A phenylalanine on one of the target's helices sits between isoleucines and a glycine-rich loop, forming a largely nonpolar patch edged with accessible backbone. The target is a dinitrogenase iron-molybdenum cofactor protein from Clostridiaceae, possibly a single domain of it, and the binder is a nanobody. All structures and outcomes here come from a prediction model, not from measurement, and real binding may differ.

Target sequence: MRIAVAVTGDIISDHFGHCENYQVFELENGEIIKEENHKNPGHAPGITPPIFVAGLNVEAAIGGTVGQGAVDVMKEAGVDVILGVSGDPRTAAKDYAAGKLSTDADAIKKCGNC

Starting nanobody: QVQLVESGGGLVQAGGSLRLSCAASGFTVEDGFMHWYRQAPGKEREWVAAIIGRRGFKHYADSVKGRFTISRDNAKNTVYLQMNSLKPEDTAVYYCNVMLLLRSGGKEFYWGQGTQVTVSA

Computed backbone of the complex, before any changes:
Amino acid sequence: MRIAVAVTGDIISDHFGHCENYQVFELENGEIIKEENHKNPGHAPGITPPIFVAGLNVEAAIGGTVGQGAVDVMKEAGVDVILGVSGDPRTAAKDYAAGKLSTDADAIKKCGNC
Amino acid sequence: QVQLVESGGGLVQAGGSLRLSCAASGFTVEDGFMHWYRQAPGKEREWVAAIIGRRGFKHYADSVKGRFTISRDNAKNTVYLQMNSLKPEDTAVYYCNVMLLLRSGGKEFYWGQGTQVTVSA
Repeated sequence: MRIAVAVTGDIISDHFGHCENYQVFELENGEIIKEENHKNPGHAPGITPPIFVAGLNVEAAIGGTVGQGAVDVMKEAGVDVILGVSGDPRTAAKDYAAGKLSTDADAIKKCGNC
Repeated sequence: QVQLVESGGGLVQAGGSLRLSCAASGFTVEDGFMHWYRQAPGKEREWVAAIIGRRGFKHYADSVKGRFTISRDNAKNTVYLQMNSLKPEDTAVYYCNVMLLLRSGGKEFYWGQGTQVTVSA
């Protein structure tokens, strides 16, 4: 199981699309067995943050908030999008793998540049 | 050695169809962020379509949505661009491109030589 978390300053980023890095945690039997760190590419045609995350071969993406358009892109790519999450990235990844984590509906922002 | 070789370009009348191929070597197309770009005479190179990740998520520029389809054949390590309902404004050199994520955490970009597509009125 591979899970991406939007990270700024060693914690889950408030802003999924404007984070410093996407950390990928690979879990087996509820335990993290591998970690990867990927610098956020920023926004460019063909390589936006949600498209970049879709290319990391993850089952889920975790963060604070993001615009609806980015949610739609990642969901279309088969990525489960979990928003409204704060705190430690590793704890969030483990909580997702344990089925303890779901999206806060208020964390999806209706803005054109989130 | 990463290489991308485009083929399938040519001359076609407006309303016609053409299929471009991008044969890749030196990496597995499933692991790359695969793109098509195009450049018309006197214009900047523009992004056209992408196919990314092992699930093959597809994304298109607005100007080609509904007319162009990106696809790939993983067994042949080849990416395709099916171009339907072609218009004269689709005339360009079409380029295959890949972004690869390095083990070191960096990114590298590779380009093919390009293939000419000419759409006559």

Residues are numbered sequentially along each chain, not by an antibody scheme. That phenylalanine is the target's Phe52. In the starting model, the binder's Phe33 in CDR1 and Met99, Leu101 and Lys107 in CDR3 gather around it. CDR2 lies across the helices carrying the target's Ile51 and Ala77, while the binder's His35 and Trp47 meet the loop around the target's Gly46. Each design is compared with the baseline, the best sequence so far, which is initially the starting nanobody.

The first design changes glycine 53 to tyrosine in CDR2, and predicted binding is sharply reduced. The glycine only grazes the target's Gly55 and Asn57, and with tyrosine the model finds no reliable binding arrangement. A residue with few contacts can still matter: glycine may be leaving room for a close approach, or allowing a bend in the loop that other residues resist.

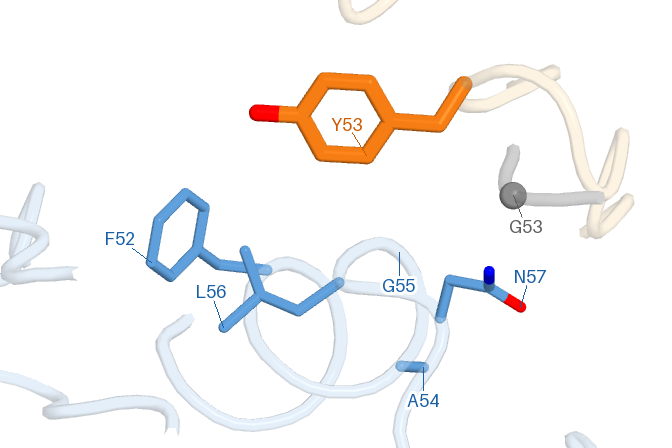
Glycine 53 to tyrosine near the target's Gly55 and Asn57, with the old residue in gray, the new side chain in orange and target residues in blue. Only one of the repeated predictions is pictured each time, with dashes for its possible hydrogen bonds; the text goes by what most predictions agree on, which may be fewer bonds.

Changing phenylalanine 57 to lysine, also in CDR2, puts the design far behind in the prediction. The original ring rests on the target's Val73, Glu76 and Ala77, whereas the lysine variant cannot be placed with confidence. A positive charge near Glu76 might look attractive, but the neighboring surface is nonpolar and probably suits a broad, uncharged ring.

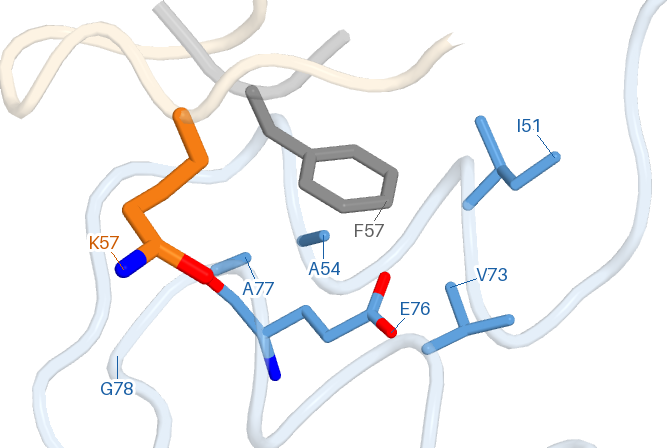
Phenylalanine 57 to lysine beside the target's Val73, Glu76 and Ala77.

With alanine 50 changed to tyrosine at the start of CDR2, computed binding goes down steeply. The alanine just brushes the target's Gly46, while the tyrosine packs against Ile51, and the binder's Tyr37 and Ile52 pick up contacts too. However, its His59 loses the target's Ile51, Phe57 loses Val73, and Lys107 loses Phe52. The added bulk appears to shift the interface at the expense of existing packing.

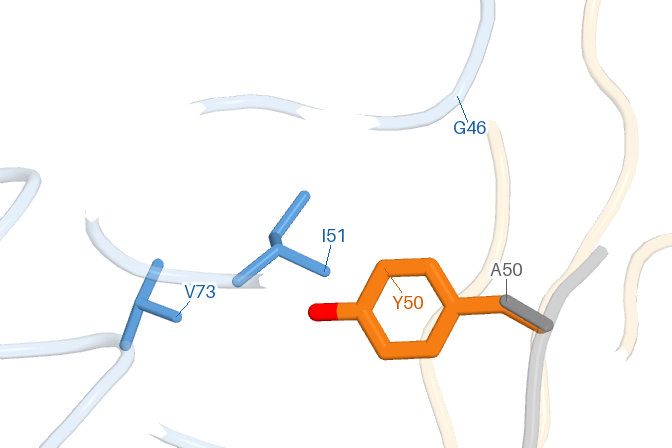
Alanine 50 to tyrosine among the target's Gly46, Ile51 and Val73.

The next design combines glycine 53 to glutamine with arginine 55 to tryptophan, and it is strongly disfavored by the calculation. In the baseline, this CDR2 arginine hydrogen-bonds to the backbone of the target's Val58 and Ala77, and the glycine lies lightly against Gly55 and Asn57. The variant has no dependable docked structure. Crowding at 53 and lost hydrogen bonds at 55 are both plausible causes, and this pair cannot separate them.

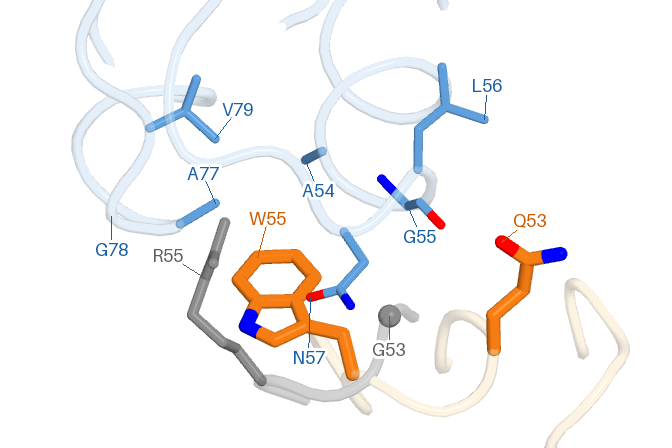
Glycine 53 to glutamine and arginine 55 to tryptophan near the target's Gly55, Asn57 and Ala77.

Substituting phenylalanine 33 to serine in CDR1 is predicted to be very damaging. The ring covers the target's Ile47, Phe52 and Gly55, but serine keeps only a faint touch on Gly55. The binder's Phe109 finds Ile47 and its Arg55 bonds to the backbone of Gly78, while its Arg54 stops packing on Asn57. The likely cost is leaving the central nonpolar patch poorly covered.

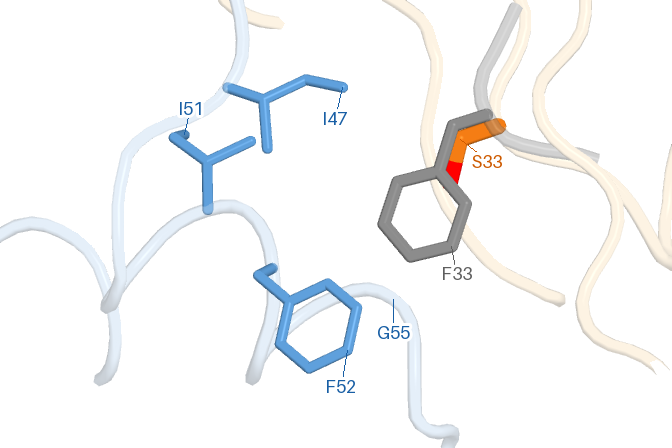
Phenylalanine 33 to serine facing the target's Ile47, Phe52 and Gly55.

When phenylalanine 57 is changed to arginine, predicted binding is greatly reduced. As with lysine, packing on the target's Val73, Glu76 and Ala77 gives way to a complex the model cannot settle. Arginine's flat, charged tip evidently does not stand in for a hydrophobic ring here, even with a glutamate nearby.

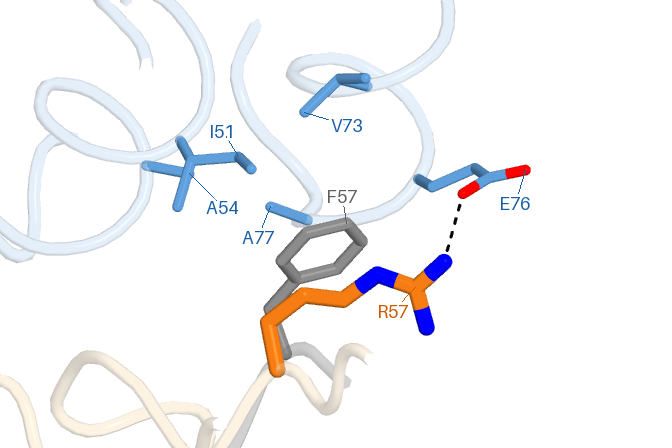
Phenylalanine 57 to arginine beside the target's Val73, Glu76 and Ala77.

A design pairing phenylalanine 33 to tyrosine with isoleucine 52 to valine comes out ahead in the prediction. The binder's Tyr33 keeps the packing on the target's Ile47, Phe52 and Gly55 and adds hydrogen bonds to the backbone of Phe52, Gly55 and Leu56. Tyrosine suits such a surface because it offers a ring to the nonpolar side chains and a hydroxyl to the backbone. In CDR2, the isoleucine packs only on the target's Ile51, whereas the shorter valine also meets Ala54 and Gly55, perhaps because the loop can sit closer. Neither substitution can be credited alone, and both enter the new baseline.

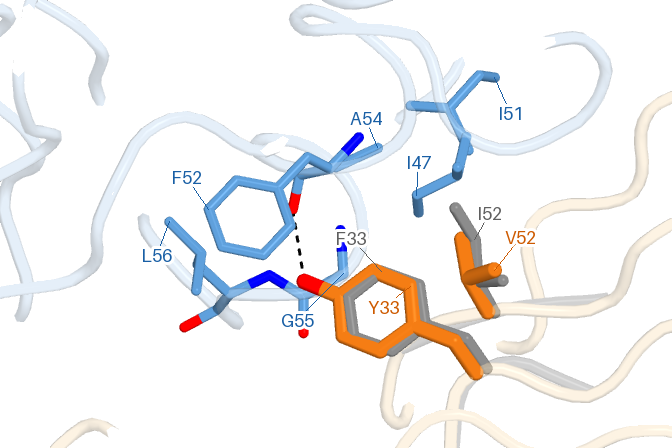
Phenylalanine 33 to tyrosine and isoleucine 52 to valine against the target's Ile47, Ile51, Phe52, Ala54, Gly55 and Leu56.

Changing lysine 107 to threonine in CDR3 is favored by the calculation. The lysine packs on the target's Phe52 and hydrogen-bonds to the backbone of Lys39, while threonine merely skims Pro41. Instead, the binder's Gly105 forms a backbone-to-backbone hydrogen bond with Lys39, and Tyr33 gives up its bonds to Gly55 and Leu56. The shorter side chain may let CDR3 settle against the target's strand, although the contacts do not fully explain the gain. Thr107 joins Tyr33 and Val52 in the baseline.

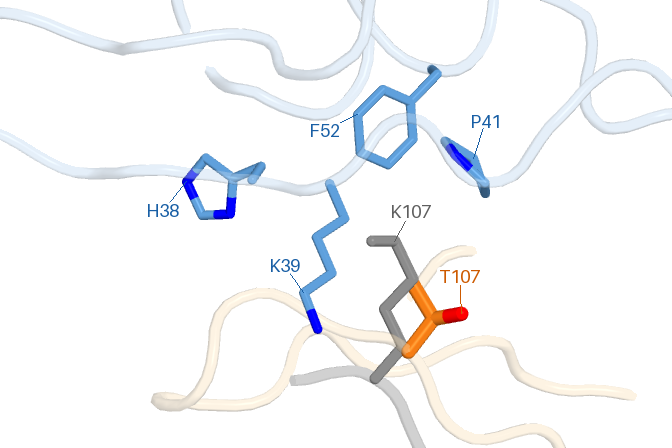
Lysine 107 to threonine near the target's Lys39, Pro41 and Phe52.

Phenylalanine 57 to leucine, together with glycine 105 to glutamate, makes computed binding go down. In this baseline the binder's Phe57 spans the target's Ile51, Ala54, Val73, Glu76 and Ala77, but leucine reaches only Glu76 and Ala77. The glutamate packs on the target's Asn37 in place of the backbone bond to Lys39. The binder's Val52 also loses Ala54 and Gly55, and its Arg55 trades the Val58 bond for packing on Gly78. CDR2 seems to loosen, though either substitution could contribute to the decline.

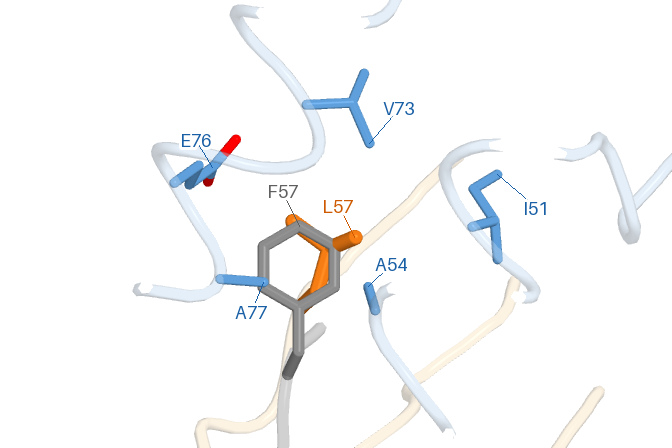
Phenylalanine 57 to leucine facing the target's Ile51, Ala54, Val73, Glu76 and Ala77.

The combination of phenylalanine 57 to methionine and methionine 99 to leucine falls far behind in the prediction. Methionine at 57 retains only the target's Val73 and Ala77. In CDR3, Met99 covers both Ile47 and Phe52 of the target, while leucine holds just Ile47. The binder's Thr107 now touches Phe52, but its Val52 again leaves Ala54 and Gly55. Both replacements are hydrophobic, which suggests that shape and reach matter too, though their separate costs are unknown.

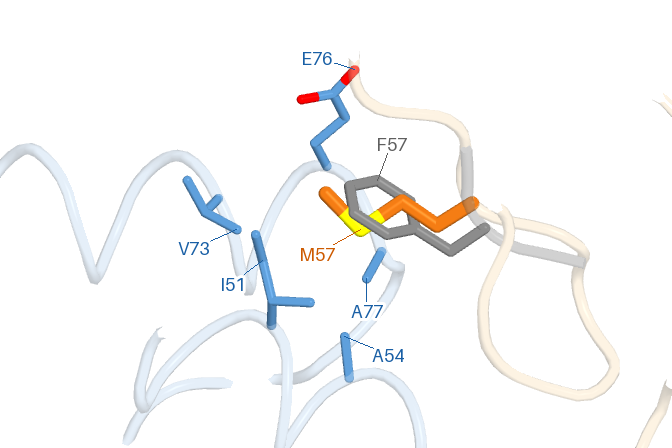
Phenylalanine 57 to methionine facing the target's Ile51, Ala54, Val73, Glu76 and Ala77.

With leucine 101 to phenylalanine and threonine 107 to aspartate, both in CDR3, predicted binding is reduced. The leucine packs on the target's Phe52, and the new ring extends to His38 and Leu56 as well. Aspartate, like threonine, hardly meets Pro41, and the binder's Tyr33 regains its bond to the Leu56 backbone. These contacts do not account for the result. An unpaired charge or a strained ring could be responsible.

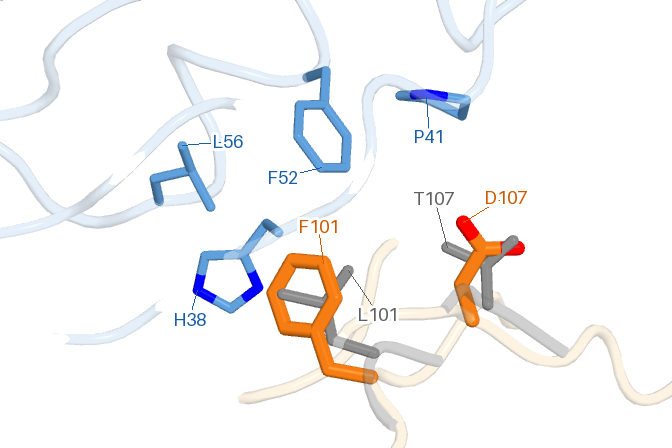
Leucine 101 to phenylalanine and threonine 107 to aspartate near the target's His38, Pro41, Phe52 and Leu56.

Another design makes the substitutions valine 52 to tyrosine and glycine 105 to tyrosine, and the calculation heavily disfavors it. Tyr52 touches the same target residues as valine: Ile51, Ala54 and Gly55. Tyr105 exchanges the backbone bond for packing on the target's Asn21, Asn37, His38 and Lys39. Meanwhile, the binder's Arg55 loses its bond to Val58 and its Phe57 leaves Val73. Those losses lie in CDR2, hinting that the larger residue at 52 displaces its neighbors.

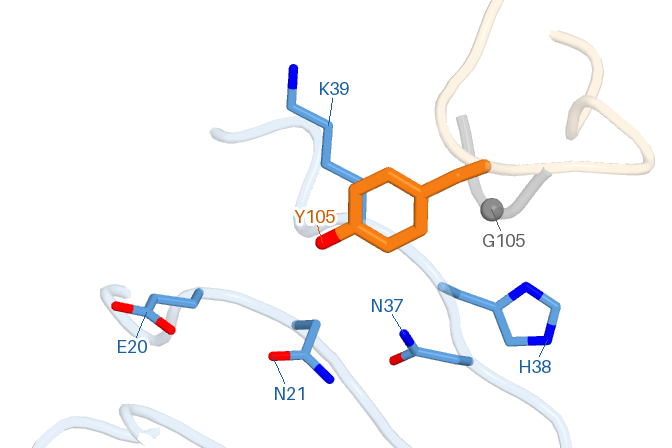
Glycine 105 to tyrosine beside the target's Asn21, Asn37, His38 and Lys39.

Glycine 105 to phenylalanine, made alone, leaves predicted binding essentially unchanged. The ring lies on the target's Asn21, Asn37, His38 and Lys39, apparently making up for the lost backbone bond to Lys39. Since an aromatic residue fits here, position 52 becomes the likelier source of trouble in the previous design, although tyrosine and phenylalanine need not behave alike. The baseline keeps its glycine.

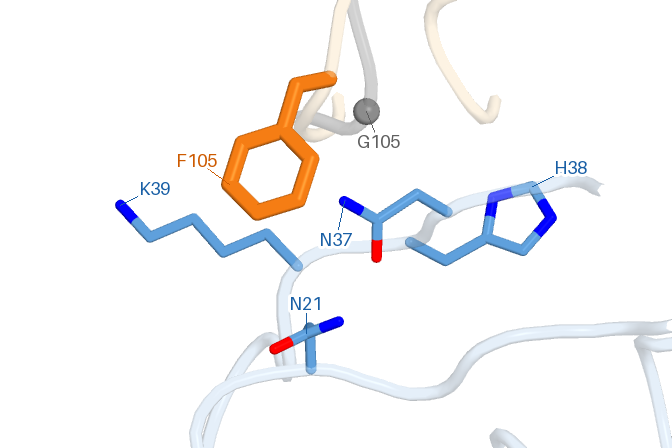
Glycine 105 to phenylalanine beside the target's Asn21, Asn37, His38 and Lys39.

Changing arginine 55 to tyrosine is predicted to be damaging. The arginine hydrogen-bonds to the backbone of the target's Val58, whereas tyrosine makes no lasting contact with the target. Arginine's long, flexible side chain is well suited to reaching backbone carbonyls, and a stiffer aromatic residue probably cannot do the same. This would also fit the earlier design containing tryptophan here.

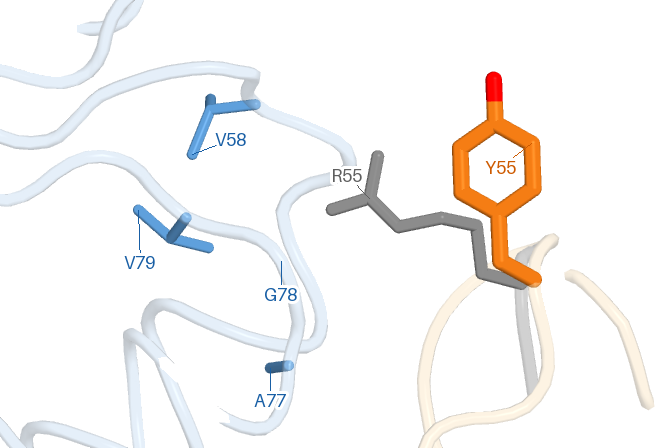
Arginine 55 to tyrosine near the target's Val58, Ala77 and Gly78.

For phenylalanine 57 to tryptophan, computed binding goes down. The larger ring keeps the target's Ile51, Ala54, Val73 and Ala77 but no longer packs on Glu76. The binder's Val52 loses Ile51, and its Arg55 loses the Val58 bond. Tryptophan has the appropriate chemistry for this surface, but its size seems to disturb the rest of CDR2.

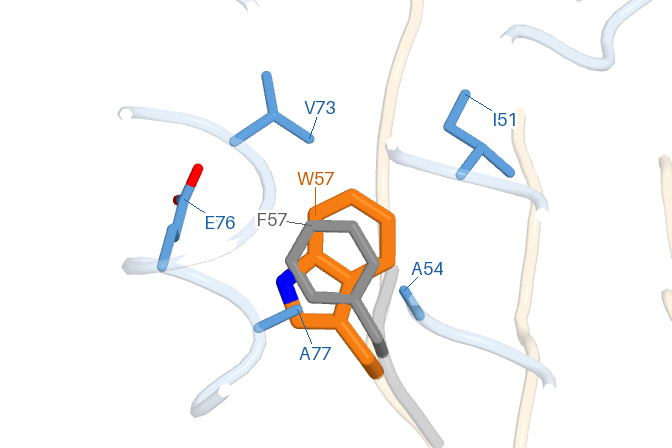
Phenylalanine 57 to tryptophan facing the target's Ile51, Ala54, Val73, Glu76 and Ala77.

A design with glycine 53 to asparagine and phenylalanine 57 to leucine comes out far behind in the prediction. Where glycine only brushes the target, asparagine packs on Ala54 and Gly55 and hydrogen-bonds to the Ala54 backbone. Leucine, however, keeps only Glu76 from the ring's broad footprint. The binder's Val52 loses Ala54 and Gly55, and its Arg55 loses Val58. The drop exceeds that of the earlier design with leucine at 57, suggesting an added cost from asparagine, although that design also differed at 105.

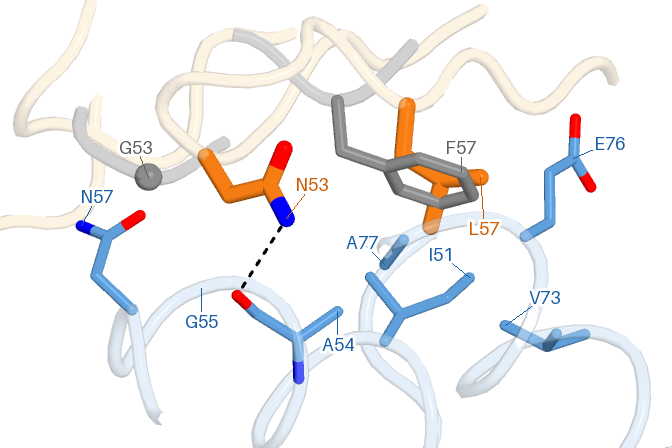
Glycine 53 to asparagine and phenylalanine 57 to leucine near the target's Ala54, Gly55, Val73, Glu76 and Ala77.

The best design overall carries phenylalanine 33 to tyrosine, isoleucine 52 to valine and lysine 107 to threonine. It comes out far ahead of the starting nanobody in the prediction, and its interface is modelled with confidence.

Final nanobody: QVQLVESGGGLVQAGGSLRLSCAASGFTVEDGYMHWYRQAPGKEREWVAAIVGRRGFKHYADSVKGRFTISRDNAKNTVYLQMNSLKPEDTAVYYCNVMLLLRSGGTEFYWGQGTQVTVSA

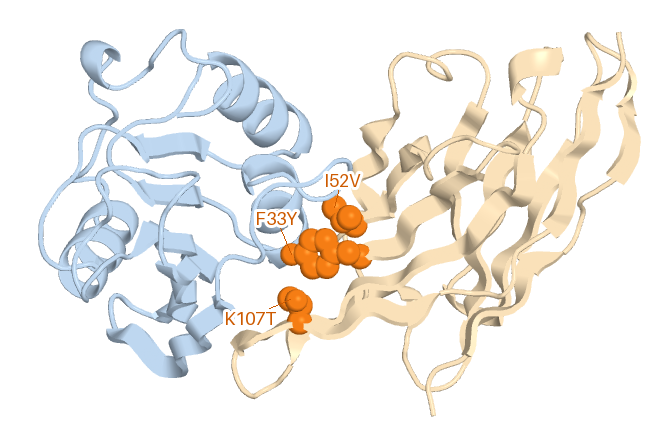
The final complex, with the target in pale blue, the binder in pale orange and the side chains that differ from the start as orange spheres.

The predictions favor a binder that covers the target's Ile47 and Phe52 with an aromatic residue at 33, supported by Met99 and Leu101. Tyrosine at 33, which also bonds to the target's backbone, is favored in combination with a compact valine at 52. Position 57 does best with phenylalanine, which bridges the target's Ile51 and Ala54 on one helix and Val73, Glu76 and Ala77 on the other. Around this core, hydrogen bonds go largely to the target's backbone: the binder's Arg55 to Val58, Gly105 to Lys39 and Tyr37 to Pro45. Threonine is preferred over lysine at 107, and 105 tolerates phenylalanine. The calculations argue against a positive charge or a larger ring at 57, serine at 33, an aromatic residue at 55, and bulk at 50 or 53. With less certainty, because they appear only in pairs, they also discourage leucine or methionine at 57 and tyrosine at 52.